The target is the PanD regulatory factor from Escherichia coli.

Target sequence: MKLTIIRLEKFSDQDRIDLQKIWPEYSPSSLQVDDNHRIYAARFNERLLAAVRVTLSGTEGALDSLRVREVTRRRGVGQYLLEEVLRNNPGVSCWWMADAGVEDRGVMTAFMQALGFTAQQGGWEKC

Starting binder: NFMPTADELIATVMARADAEGLEEGDMFILVDYILYVKVYRKYEDQMTEADYEEMRRVWEAGRAFVKEYVANR

A model of the two together, with the target as the first chain:
Amino acid sequence: MKLTIIRLEKFSDQDRIDLQKIWPEYSPSSLQVDDNHRIYAARFNERLLAAVRVTLSGTEGALDSLRVREVTRRRGVGQYLLEEVLRNNPGVSCWWMADAGVEDRGVMTAFMQALGFTAQQGGWEKC
Amino acid sequence: NFMPTADELIATVMARADAEGLEEGDMFILVDYILYVKVYRKYEDQMTEADYEEMRRVWEAGRAFVKEYVANR
């Protein structure tokens, strides 16, 4: 019984089902995945509970589409996911997450600040 | 006592399933995740064998409830 953070390079049939629940607005087949466009997910008992997209450019990293499934909200899954993304991309010196699509900027700001990000116009930055 | 009872777990799962229209797979995940958050994550380093056995009994009761709930829907 353990929550792990994984990089999804290939999608199993179950992963596609779970990703559709995390991101109803995206088709799993339309997601770009390569060395510079990565998907990290939180996995618990073979199921995906949260995901985030990462775009890498030089020493800069961009986070988007951070989503935690409603079954696990308010349980720290999102924080663990981002902590592991940062740890697994040590070559990135500057991170950015835009506030587009974020429903509660105040809650997200508190969340991002706990991860060492600073609120900026249009998003959050950690450099 | 930090261990939730089977009745408490079941009540939580049923309330969430009703409110959010959870399917069977999501209900199984919710059973496992509640125990992970309330018990394992907080108290793992303090748990005795008896505590693990009780957690397993509560877990089994929760999963049995999900099977019954789905079968009778």

Every structure and outcome here is a computed prediction, and none has been confirmed by experiment.

Problem: Does changing the binder's tyrosine 36 to valine damage binding?

Solution: It doesn't; predicted binding is equally poor. Neither this helix 2 mutant nor the starting design takes up a reliable position on the target. The starting design remains the parent, the best design so far, from which each mutant is made.

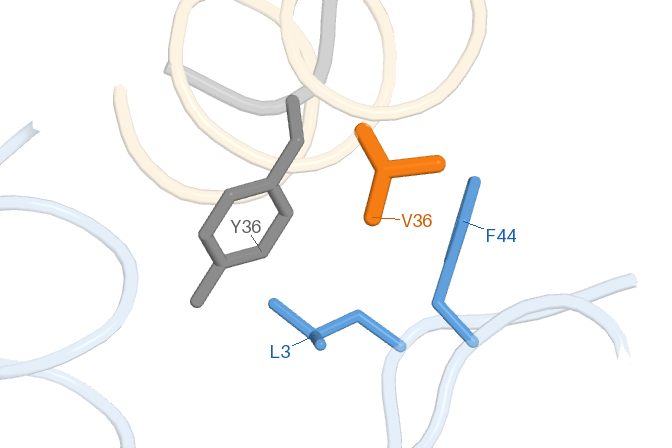
Tyrosine 36 (gray) to valine (orange), with target Leu3 and Phe44 in blue and the old binder laid onto the new pose. In every panel, a dashed line is a polar contact in that particular model; the text goes by what most predictions agree on, which may be fewer bonds.

Problem: What is the binding outcome of aspartate 32 to histidine?

Solution: Unchanged, in the prediction. Removing this negative charge from helix 2 leaves the binder's placement just as uncertain, so the parent stays.

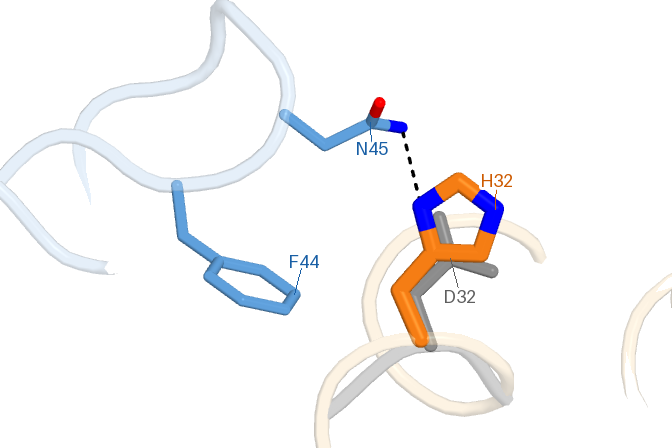
Aspartate 32 to histidine, with target Phe44 and Asn45.

Problem: Is binding up, down or flat after glutamate 23 to tyrosine?

Solution: Flat, as modelled. With an aromatic ring in this loop, the binder still has no dependable contacts to interpret. The replacement is dropped.

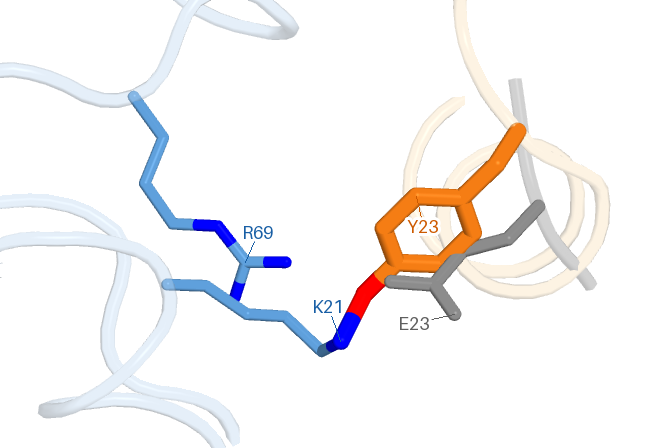
Glutamate 23 to tyrosine, with target Lys21 and Arg69 and the old binder superimposed on the new pose.

Problem: How does isoleucine 29 to glutamine compare with the parent?

Solution: It probably matches the parent's poor predicted binding. Whether this helix 2 side chain is hydrophobic or polar, no clear binding mode emerges. Ile29 stays.

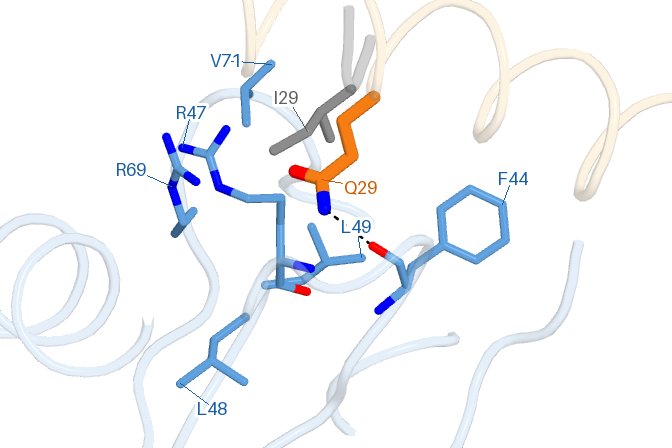
Isoleucine 29 to glutamine, with target Phe44, Arg47, Leu49 and Val71 among the residues shown.

Problem: Does the tyrosine 33 to phenylalanine mutant retain, exceed or fall short of the parent's binding?

Solution: It is predicted to exceed it slightly, and becomes the parent. The binder now has a well-defined position, with Phe33 on helix 2 nestled against target Phe44, Leu49, Thr72, Arg75 and Val77. Phenylalanine is tyrosine without the hydroxyl, a polar group that may be costly to bury in this largely hydrophobic patch.

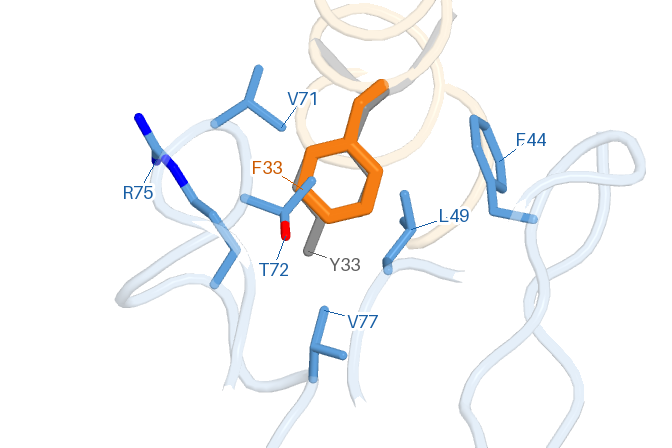
Tyrosine 33 to phenylalanine, with target Phe44, Leu49, Val71, Thr72, Arg75 and Val77.

Problem: Should we worry about binding after leucine 35 to tyrosine?

Solution: Yes, it is predicted to worsen. Leu35 on helix 2 rests against target Met1, whereas the mutant can no longer be placed reliably. The larger, more polar ring may fit poorly here, and leucine is kept.

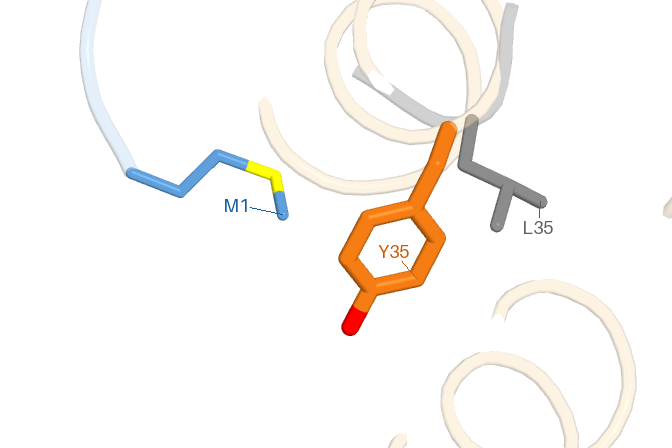
Leucine 35 to tyrosine, with target Met1.

Problem: Does aspartate 26 to tyrosine damage binding?

Solution: It does; modelled binding suffers. Asp26 on helix 2 forms salt bridges with target Lys21 and Arg69. Neutral tyrosine cannot pair with those positive charges in the same way, which may be why the mutant has no settled position. Asp26 stays.

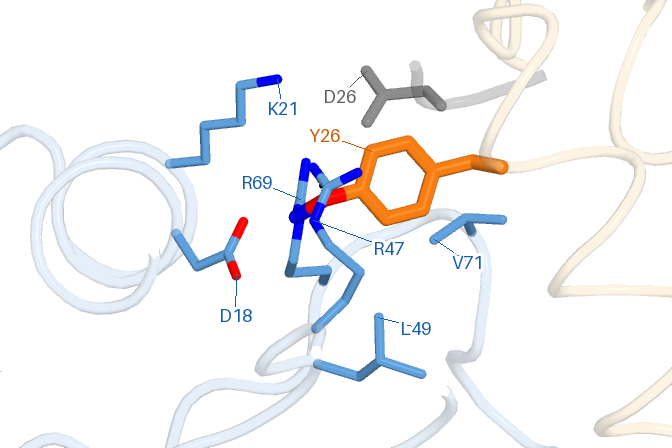
Aspartate 26 to tyrosine, with target residues including Lys21, Arg47, Arg69 and Val71.

Problem: What happens to binding with phenylalanine 33 to isoleucine?

Solution: It is predicted to be impaired, so Phe33 stays. The ring's packing around target Phe44, Leu49 and Val77 gives way to an uncertain placement. Since tyrosine also falls short, the patch seems to prefer a side chain that is both aromatic and nonpolar.

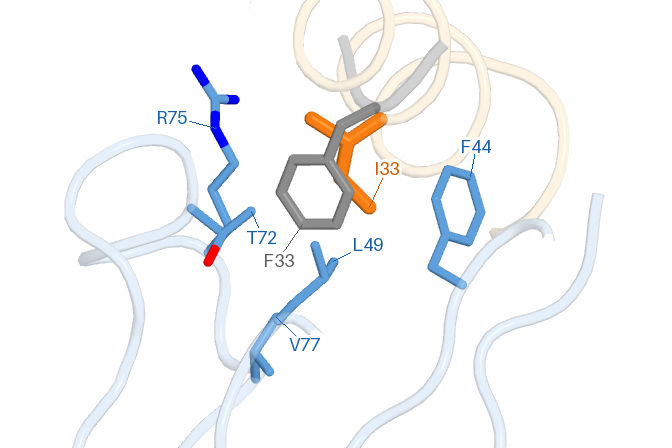
Phenylalanine 33 to isoleucine, with target Phe44, Leu49, Thr72, Arg75 and Val77.

Problem: Up, down or flat: where does glycine 25 to glutamate take binding?

Solution: Up, by prediction, and this mutant becomes the parent. Gly25 on helix 2 only grazes target Arg47. Glu25 lies against that arginine and forms salt bridges with both it and target Lys21, a likely source of the gain. Elsewhere, binder Arg16 now sits near target Arg75, another positive charge.

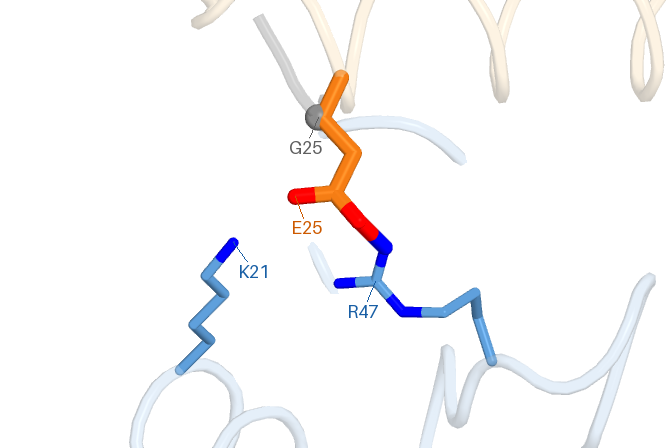
Glycine 25 to glutamate, with target Lys21 and Arg47.

Problem: How does valine 37 to glutamate measure up against the parent?

Solution: It is expected to outperform the parent, and is carried forward. Val37 on helix 2 hardly reaches target Arg75, while the longer glutamate lies against it and makes a salt bridge. Reach and opposite charge probably both help. Binder Arg16 also picks up packing against target Val71.

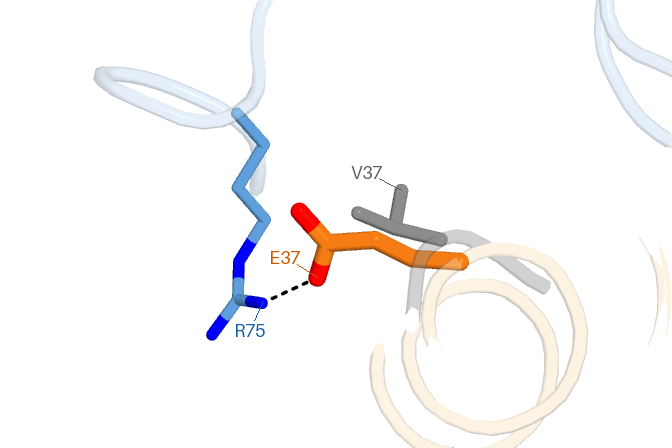
Valine 37 to glutamate, with target Arg75.

Problem: Does arginine 16 to asparagine retain, exceed or fall short of the parent's binding?

Solution: It exceeds it in the prediction, giving a new parent. Arg16 on helix 1 hydrogen-bonds to the backbone of target Glu70 and Val71 and leans on Val71, but holds a positive charge near target Arg75. Asn16 hydrogen-bonds to Arg75 instead, so relief from repulsion plausibly outweighs the lost contacts.

The surroundings shift too. Binder Leu22 takes over from Leu30 against target Val71, and binder Asp26 replaces Glu20 as the like charge near target Glu70.

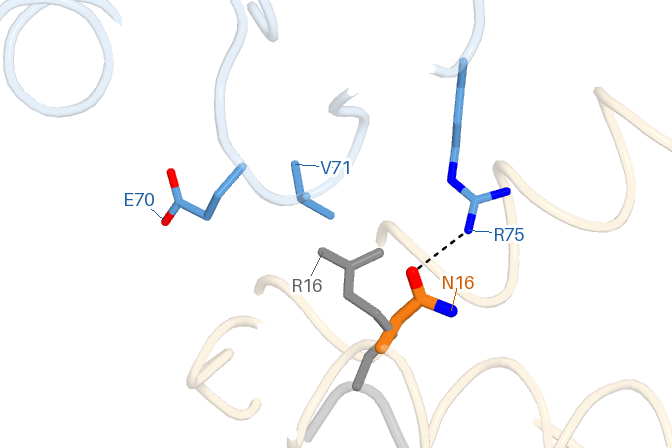
Arginine 16 to asparagine, with target Glu70, Val71 and Arg75.

Problem: Is leucine 22 to lysine any cause for concern?

Solution: Yes, binding is predicted to weaken, and the parent stays. Leu22, in a binder loop, fits against target Glu70 and Val71, while lysine only brushes them. Salt bridges from binder Glu20 to target Arg73 and binder Glu25 to target Lys21 also disappear. These losses seem to outweigh the end of the close approach between binder Asp26 and target Glu70.

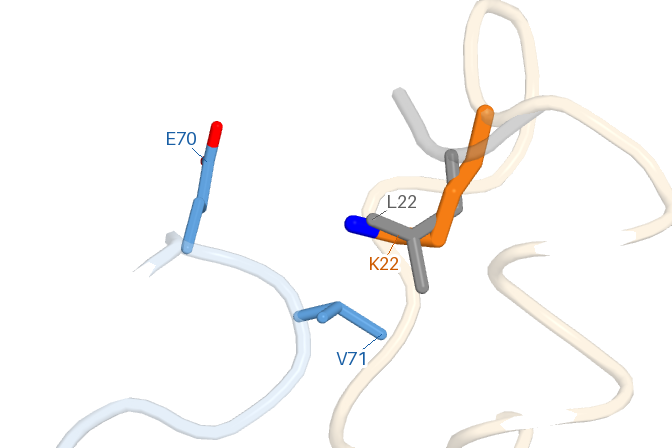
Leucine 22 to lysine, with target Glu70 and Val71.

Problem: Does methionine 14 to arginine damage binding?

Solution: It doesn't; computed binding improves, and the replacement is kept. Neither side chain at this helix 1 position touches the target consistently, and binder Glu37 loses its packing against target Arg75. The contacts don't explain this gain.

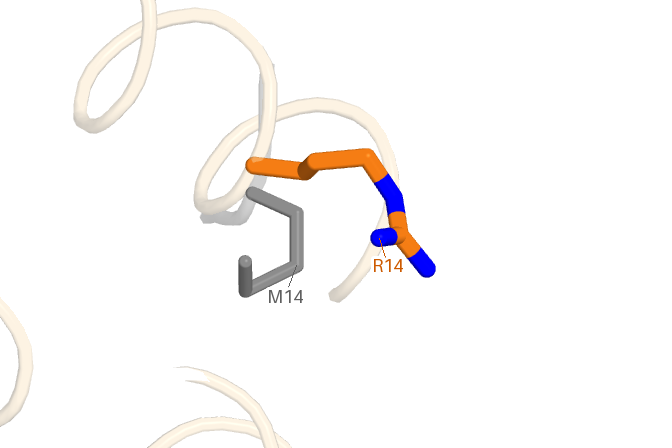
Methionine 14 to arginine, with no target residue near enough to draw.

Problem: What is the binding outcome of threonine 12 to glutamate?

Solution: Slightly improved, as modelled, making this mutant the parent. Thr12 on helix 1 makes only glancing contact with target Arg75, whereas Glu12 forms a salt bridge with it. The benefit may be small because binder Glu37 already pairs with that arginine.

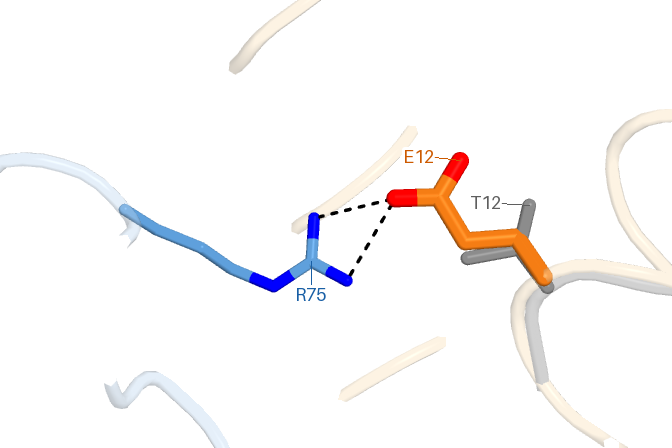
Threonine 12 to glutamate, with target Arg75.

Problem: Is binding up, down or flat after tyrosine 36 to glutamine?

Solution: Down, in the prediction, so Tyr36 stays. From helix 2, its ring covers target Met1, Lys2, Leu3 and Phe44. Glutamine keeps the others but misses Leu3, and binder Glu37 loses its salt bridge to target Arg75. New contacts apparently fail to compensate: binder Asn16 hydrogen-bonds to Arg75, while binder Ile29 and Ile34 meet target Leu49 and Arg75, respectively. The broad ring probably fits this surface better. The earlier valine mutant cannot test that idea, because its parent had no reliable interface to lose.

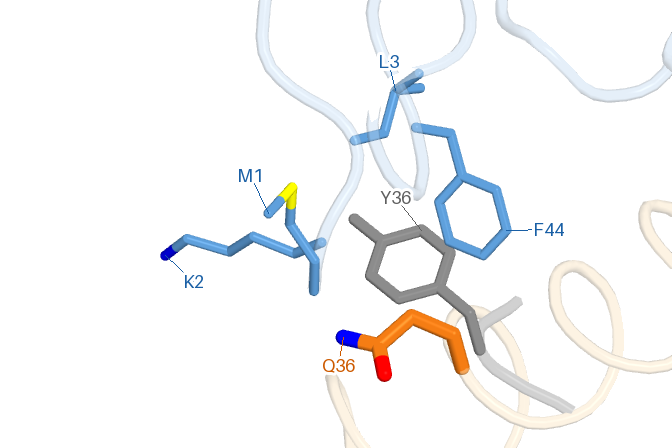
Tyrosine 36 to glutamine, with target Met1, Lys2, Leu3 and Phe44.

The best design overall combines Glu12, Arg14, Asn16, Glu25, Phe33 and Glu37. It ranks far above the start and has a confidently predicted interface.

Final binder: NFMPTADELIAEVRANADAEGLEEEDMFILVDFILYEKVYRKYEDQMTEADYEEMRRVWEAGRAFVKEYVANR

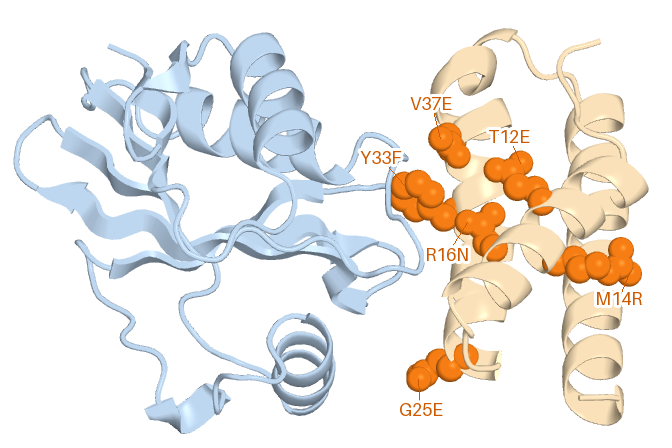
The final complex, with the target in pale blue, the binder in pale orange and side chains that differ from the start as orange spheres.

Against this target, the predictions favor an interface carried mainly by the binder's helix 2. Position 33 needs a nonpolar aromatic ring for the patch around target Phe44, Leu49 and Val77, and position 36 suits a tyrosine spanning Phe44 and the target's N-terminus. Binder Leu22 and Ile29 add hydrophobic packing against target Val71, while binder Asp32 hydrogen-bonds to target Asn45.

Around that core, the predictions favor acidic side chains facing the target's basic ones. Binder Glu25 pairs with target Lys21 and Arg47, Asp26 with target Arg69, Glu20 with target Arg73, and both Glu12 and Glu37 with target Arg75. Neutral asparagine suits binder position 16, and arginine is favored at 14 for reasons that remain unclear.

On the binder, the predictions argue against a positive charge near target Arg75, tyrosine or isoleucine at 33, tyrosine at 26 or 35, lysine at 22 and glutamine at 36.